# Substitutions in a nanobody against a Haladaptatus DUF7344 protein

The nanobody covers a helical surface of a DUF7344 domain-containing protein from Haladaptatus, where aliphatic and aromatic side chains lie among charged ones. All structures and binding effects here are computed, not measured, and may be mistaken.

Target sequence: MSDDVLLGSGFGIKGEKYDDEAVENRLDTVFEMLADHQRRYVLRYLRETDDGIGSFDDLVKYIVAHDPESGNTERVVIRLYHTTLPKLEAAQFLTYDSGSGTVRYRSNPVVEELLDCVAYVE

Starting nanobody: QVQLVEYGGGSVQAGGYLRLSCVASGSFFSELIFGWYRQAPGKERELVASINDDGIAYYADSVKGRFTISRDNAKNTVYLQMNSLKPEDTAVYYCAAFDQDDNEVDYWGQGTQVTVSS

A model of the two together, with the target as the first chain:
């Protein structure tokens, strides 16, 4: 059972009682995922698409154009394919179909609020 | 630290095949991501294929379906099987490795020449 399922089941919109340890674990996962530049750029891009869907190639172009620490295209490709997308998918922030190159954002209100905060200070 | 040595380059006719090997020495082989890069004369170096510690592979469009990357953690070796070779595959092929946590390319081999005659 992944920690992202707990985020969906452990947080009540009505403010229902929750376990402080469970909240810390879900928050720790969200903060860990957001502590990386490339993971944040991926989530920002996908959040701004009309349907939450993007392509691997479009993500590479976006990161190269907008992340000053990205390096060259070849480095972005390796990191995006082997590390960034797999980590975000394992945390269930998105799904990635390597056959089609399609990436689909999975909306998460906690992630979206924290991305807004980071964008404000960036 | 990791040192990489490429083997298996050579000359072949178009439509032929070659298998490149990259032998790594040092610790941490099982934790590294490996890539094969190539550079043709007068062109920029390009990523051909890469493979992570779980065996998941990426391929550039120009080689997809023709090249296969694999790794053998017991032998500390990464392979590139190159089938249906074309003259445009002519290049020096480099093995490279990088740490998953930082994903910077930290280690490079010396390169091995592949020449494909028409």
């Amino acid at each position: 059972m992944s920690d992202d399922v707990l985020l969906g089941s452990g947080f009540g919109i009505k403010g229902e009682k929750y376990d402080d340890e469970a909240v810390e674990n879900r928050l720790d996962t969200v903060f860990e995922m957001l502590a990386d530049h490339q993971r944040r750029y991926v989530l920002r891009y996908l959040r701004e698409t009309d349907d939450g869907i993007g392509s691997f190639d479009d993500l590479v172009k976006y990161i190269v154009a907008h992340d000053p620490e990205s390096g060259n295209t070849e480095r972005v490709v390796i990191r995006l394919y082997h590390t960034t997308l797999p980590k975000l998918e394992a945390a269930q922030f998105l799904t990635y179909d390597s056959g089609s190159g399609t990436v689909r954002y999975r909306s998460n209100p906690v992630v979206e609020e924290l991305l807004d905060c980071v964008a404000y200070v960036e | 630290q990791v040192q990489l040595v490429e083997y298996g380059g050579g000359s072949v006719q178009a439509g032929g095949y070659l298998r490149l090997s990259c032998v790594a020495s040092g610790s941490f082989f099982s934790e590294l991501i490996f890539g094969w890069y190539r550079q043709a004369p007068g062109k920029e170096r390009e990523l051909v294929a890469s493979i992570n510690d779980d065996g998941i592979a990426y391929y550039a469009d120009s080689v997809k379906g023709r090249f296969t990357i694999s790794r053998d953690n017991a032998k500390n070796t990464v392979y590139l099987q190159m089938n249906s070779l074309k003259p445009e595959d002519t290049a020096v092929y480099y093995c490279a490795a990088f740490d998953q946590d930082d994903n910077e390319v930290d280690y490079w081999g010396q390169g091995t020449q592949v020449t494909v005659s028409s």

Numbering is sequential along each chain, with no antibody scheme applied. At the start, the binder's CDR2 lies against target V77, Y81 and H82, several framework and loop residues surround target I78, and CDR3 reaches target R79.

## Y to D at position 58

This CDR2 mutant ranks lower than the starting design. Binder Y58 rests against target V77 and Y81, whereas with aspartate the complex cannot be modelled reliably. A short, charged side chain is probably a poor cover for that hydrophobic surface.

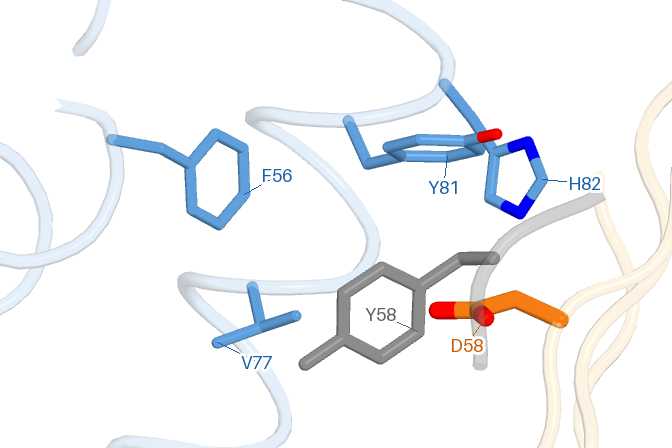
Y to D at position 58 near target F56, V77, Y81 and H82, with the old side chain gray, the new one orange and target residues blue. The close-ups each come from a single predicted structure, whose polar contacts are dashed; the discussion ignores those that don't recur across predictions.

## N to S at position 52, I to A at 56, N to D at 103

Together these substitutions outperform the start in silico, and all are carried forward. In CDR2, S52 keeps the contact with target H82, while A56 gives up target Y81 and only grazes H82. In CDR3, N103 simply lies against target R79; D103 adds a salt bridge to it, a hydrogen bond to target H37 and a backbone hydrogen bond to target R75. The charge pairing is a plausible source of the gain, though this mutant does not isolate it.

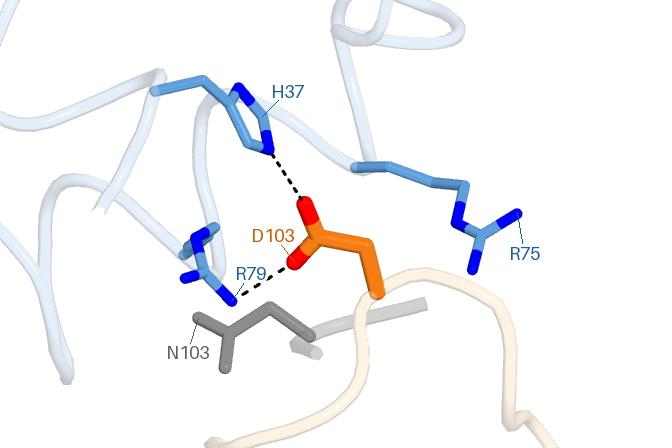
N to D at position 103 near target H37, R75 and R79, with the old binder laid onto the new pose.

## I to T at position 33

The mutant underperforms the best design so far. In CDR1, isoleucine touches both target I78 and H82, but the smaller, more polar threonine reaches only H82. Elsewhere, binder R45 gains a salt bridge with target E74, D106 loses one with target R75, and D103 packs less against target R79. Reduced hydrophobic cover of I78 may contribute to the drop.

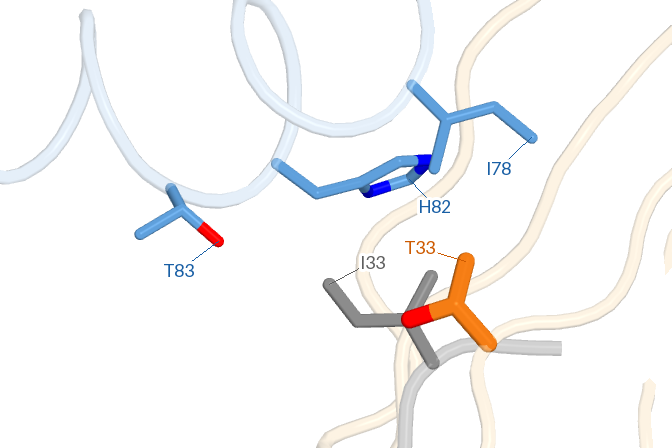
I to T at position 33 beside target I78, H82 and T83.

## Y to F at position 58

The ranking is about unchanged, so tyrosine stays. Phenylalanine keeps the contacts with target V77 and Y81 and also meets target F56. The ring appears to matter here, and the hydroxyl to be dispensable.

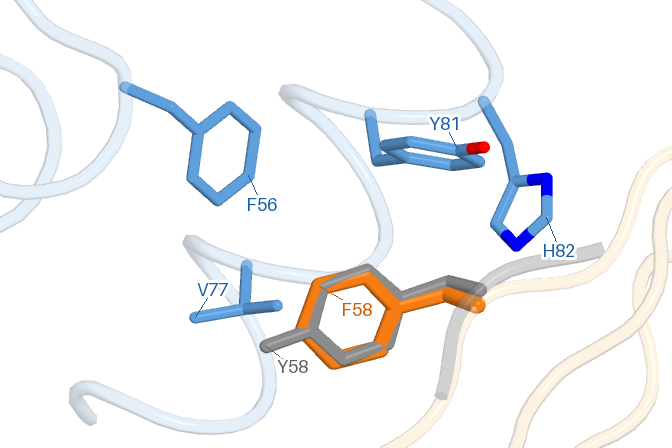
Y to F at position 58 among target F56, V77, Y81 and H82.

## A to T at position 56, Q to E at 100

This pair ranks level with the best design so far and is not kept. T56 regains contact with target Y81. In CDR3, Q100 makes a backbone hydrogen bond to target R79, whereas E100 finds no lasting partner, and the salt bridge from binder D106 to target R75 disappears. Gains and losses may cancel.

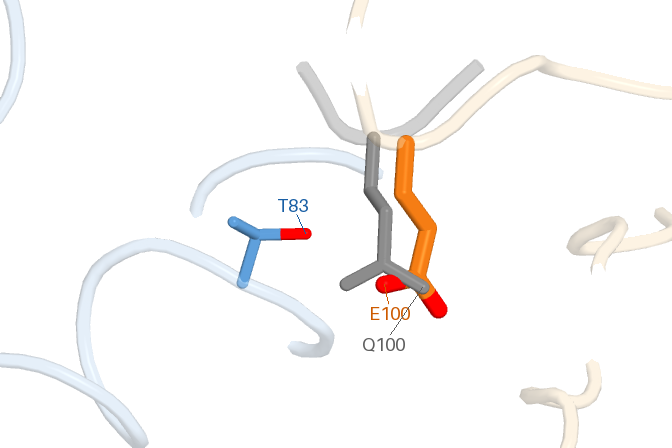
Q to E at position 100 near target T83.

## Q to E at position 100

On its own, this substitution also performs about the same, and glutamine stays. Here E100 trades the backbone hydrogen bond to target R79 for contact with target T83 and a salt bridge with target K87. That bridge is absent from the previous mutant, so it may be too fleeting to help.

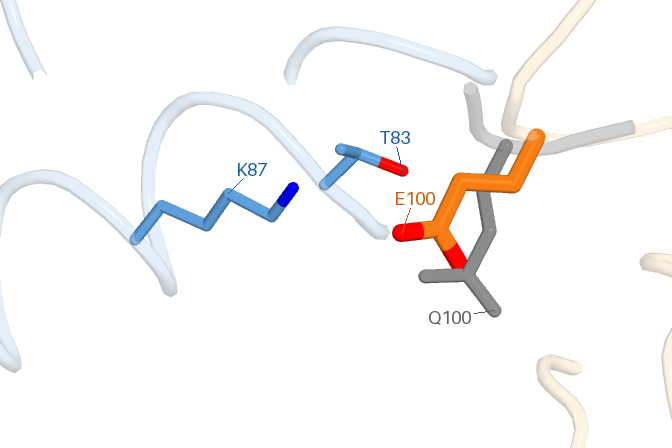
Q to E at position 100 with target T83 and K87.

## S to T at position 50, S to F at 52, D to S at 103

The combination ranks lower. T50 loses the serine's hydrogen bond to target H82 and its contact with I78, only brushing target V77. F52 spreads across target V77, I78, Y81 and H82. S103 keeps the backbone bond to target R75 but loses H37 and R79.

The binder also shifts. Its Y37 and D54 gain hydrogen bonds to target E74 and Y81, respectively, while its A57 and Y58 leave Y81 and its L47 leaves I78. The bulky phenylalanine may displace CDR2, but the substitutions' effects cannot be separated.

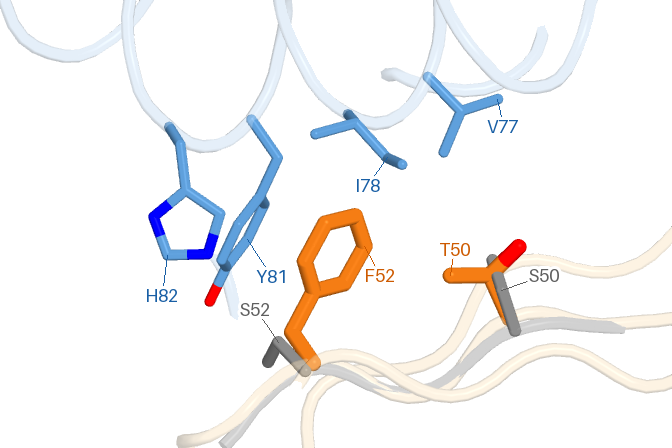
S to F at position 52 and S to T at 50 near target V77, I78, Y81 and H82, with the old binder laid onto the new pose.

## A to W at position 57

Tryptophan underperforms by a wide margin. Binder A57 hydrogen-bonds to target Y81 through its backbone, and the mutant yields no dependable binding geometry. An indole probably does not fit where the CDR2 main chain approaches so closely.

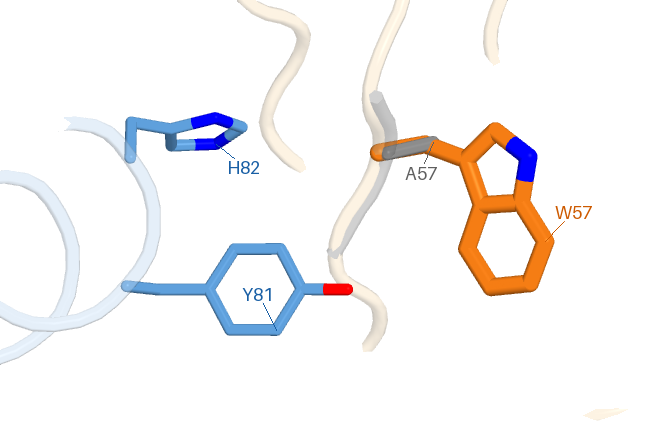
A to W at position 57 beside target Y81 and H82.

## S to R at position 52, Q to R at 100

The double mutant ranks below the best design so far. R52 stays against target H82 and adds a hydrogen bond to its backbone, while the backbone bond from position 100 moves from target R79 to T83. These contacts do not explain the decline or show which arginine is responsible.

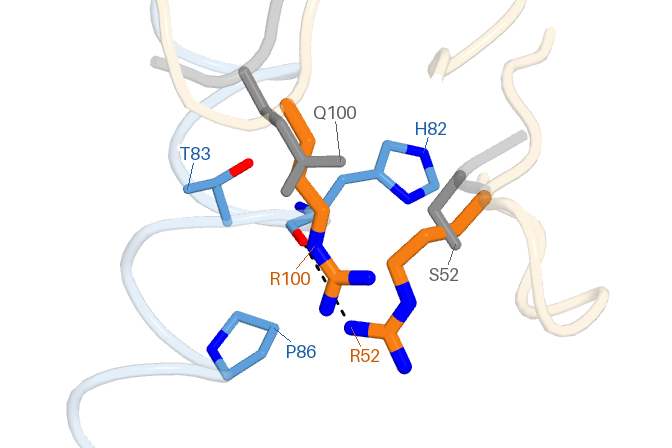
S to R at position 52 and Q to R at 100 near target H82, T83 and P86.

## A to S at position 57

Serine leaves the ranking essentially where it is, and alanine is retained. The backbone hydrogen bond to target Y81 survives. Set beside the tryptophan result, this suggests that the position mainly needs a small residue.

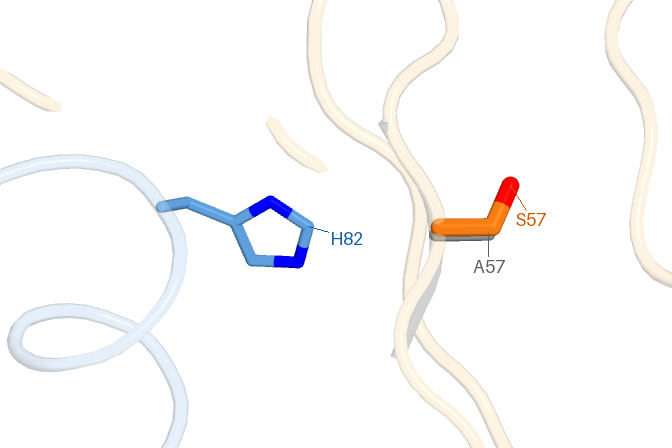
A to S at position 57 near target H82.

## S to E at position 52

This mutant ranks far lower. Binder S52 sits against target H82, but with glutamate no trustworthy complex emerges. A longer, charged side chain may be hard to accommodate there, which would also fit the mutant carrying R52.

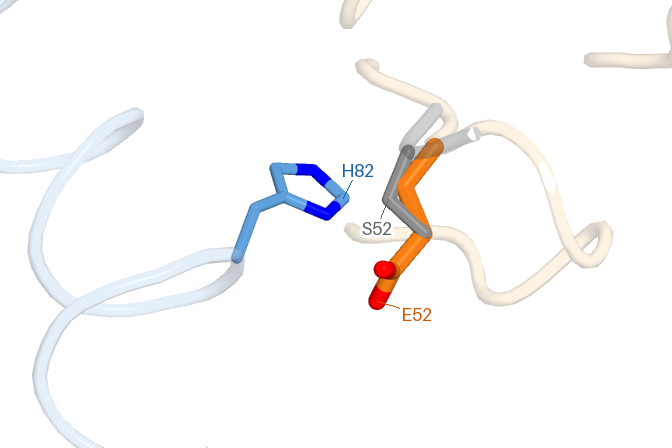
S to E at position 52 next to target H82.

## Y to W at position 58

Tryptophan outperforms tyrosine in silico and joins the best design so far. Its partners are still target V77 and Y81. The larger ring may cover them more fully, consistent with phenylalanine being tolerated and aspartate disfavored.

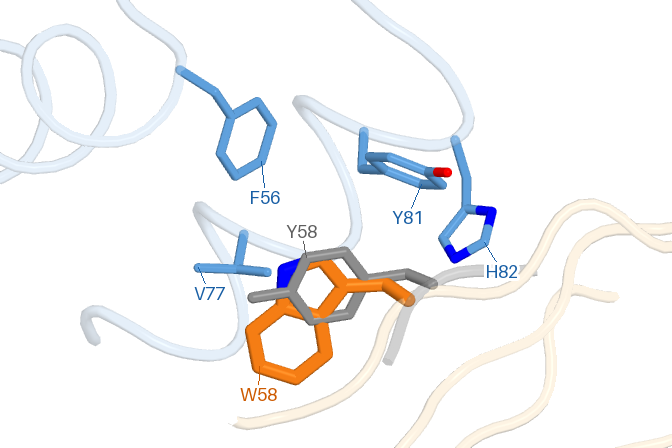
Y to W at position 58 among target F56, V77, Y81 and H82.

## D to W at position 106

The substitution ranks lower. In CDR3, D106 forms a salt bridge with target R75, whereas W106 makes no persistent contact. Binder F98 also loses R75, although Q100 gains a hydrogen bond to target T83. Leaving R75 with neither its charge partner nor its aromatic neighbor is a likely cost.

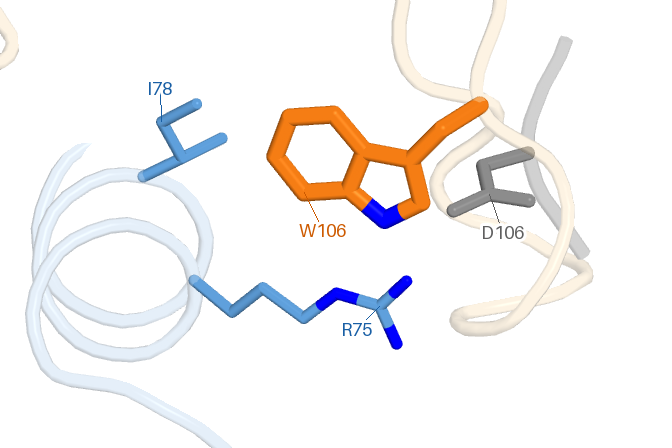
D to W at position 106 near target R75 and I78.

## S to N at position 50, S to H at 52, D to Y at 103

This mutant underperforms heavily. Beforehand, both serines touch target H82, S50 with a hydrogen bond, and D103 pairs with target R79. Afterwards, the binder's placement is too uncertain to assign contacts. Crowding at H82 and loss of the acid are both possible causes.

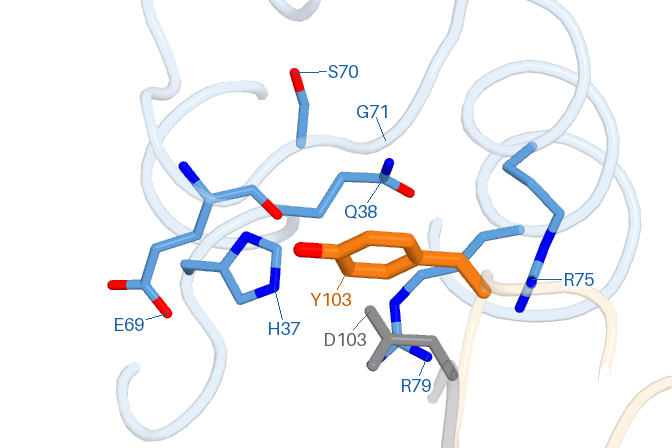
D to Y at position 103 near target H37, R75 and R79, with the mutant laid onto the earlier design's pose.

## Q to R at position 100

Arginine alone ranks higher and is carried forward. In the best design so far, Q100 only skims target R79 and T83. R100 lies against T83 and hydrogen-bonds to it and to the backbone of target H82, probably helped by its reach and its donor groups. This points to R52 as the liability in the earlier double mutant, although that design also lacks W58.

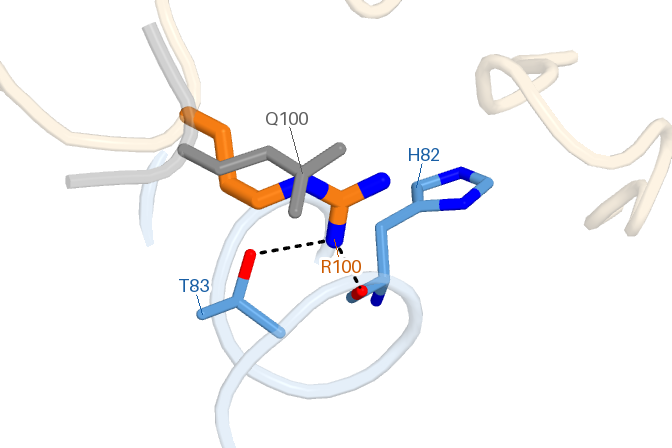
Q to R at position 100 with target H82 and T83.

## F to H at position 98, D to Y at 101

The pair outperforms the best design so far, and both are kept. In CDR3, H98 holds the phenylalanine's contact with target I78 but lets go of R75. D101 has no regular partner, whereas Y101 lies against target T83 and K87 and makes a backbone hydrogen bond to target R79. The added surface plausibly helps, but neither substitution is tested alone.

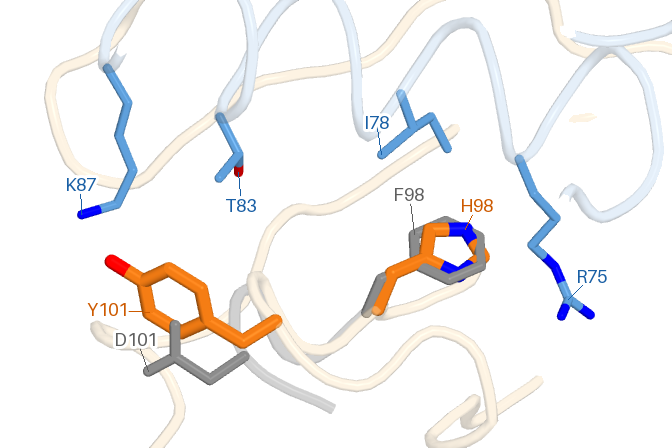
F to H at position 98 and D to Y at 101 near target R75, I78, T83 and K87.

## The final design

This last mutant is the best overall. It ranks far higher than the start, and its interface is predicted with confidence. Its new residues are S52, A56, W58, H98, R100, Y101 and D103.

Final nanobody: QVQLVEYGGGSVQAGGYLRLSCVASGSFFSELIFGWYRQAPGKERELVASISDDGAAWYADSVKGRFTISRDNAKNTVYLQMNSLKPEDTAVYYCAAHDRYDDEVDYWGQGTQVTVSS

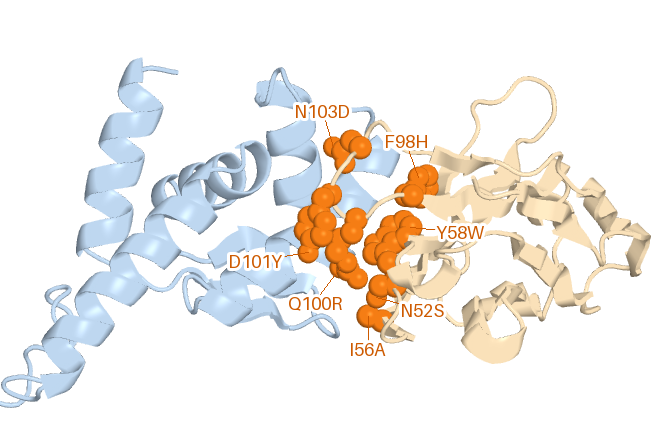
The final complex, with the target pale blue, the binder pale orange and side chains that differ from the start as orange spheres.

## What the target wants from a binder

The predictions favor an aromatic residue at binder position 58, preferably tryptophan, over target F56, V77 and Y81. Target I78 is covered by binder I33, L47 and H98. Small residues suit the closest approach: serines at 50 and 52 against target H82, and alanine or serine at 57, whose backbone bonds to target Y81.

In CDR3, the favored design has aspartates at 103 and 106 opposite target R79 and R75, arginine at 100 reaching target H82 and T83, and tyrosine at 101 against target T83 and K87. Binder D61 remains near the like-charged target D57, a possible repulsion that is untested.

The predictions argue against an acid at 58, bulk at 57, long or charged side chains at 52, threonine at 33, and replacing the aspartates that face the target's arginines.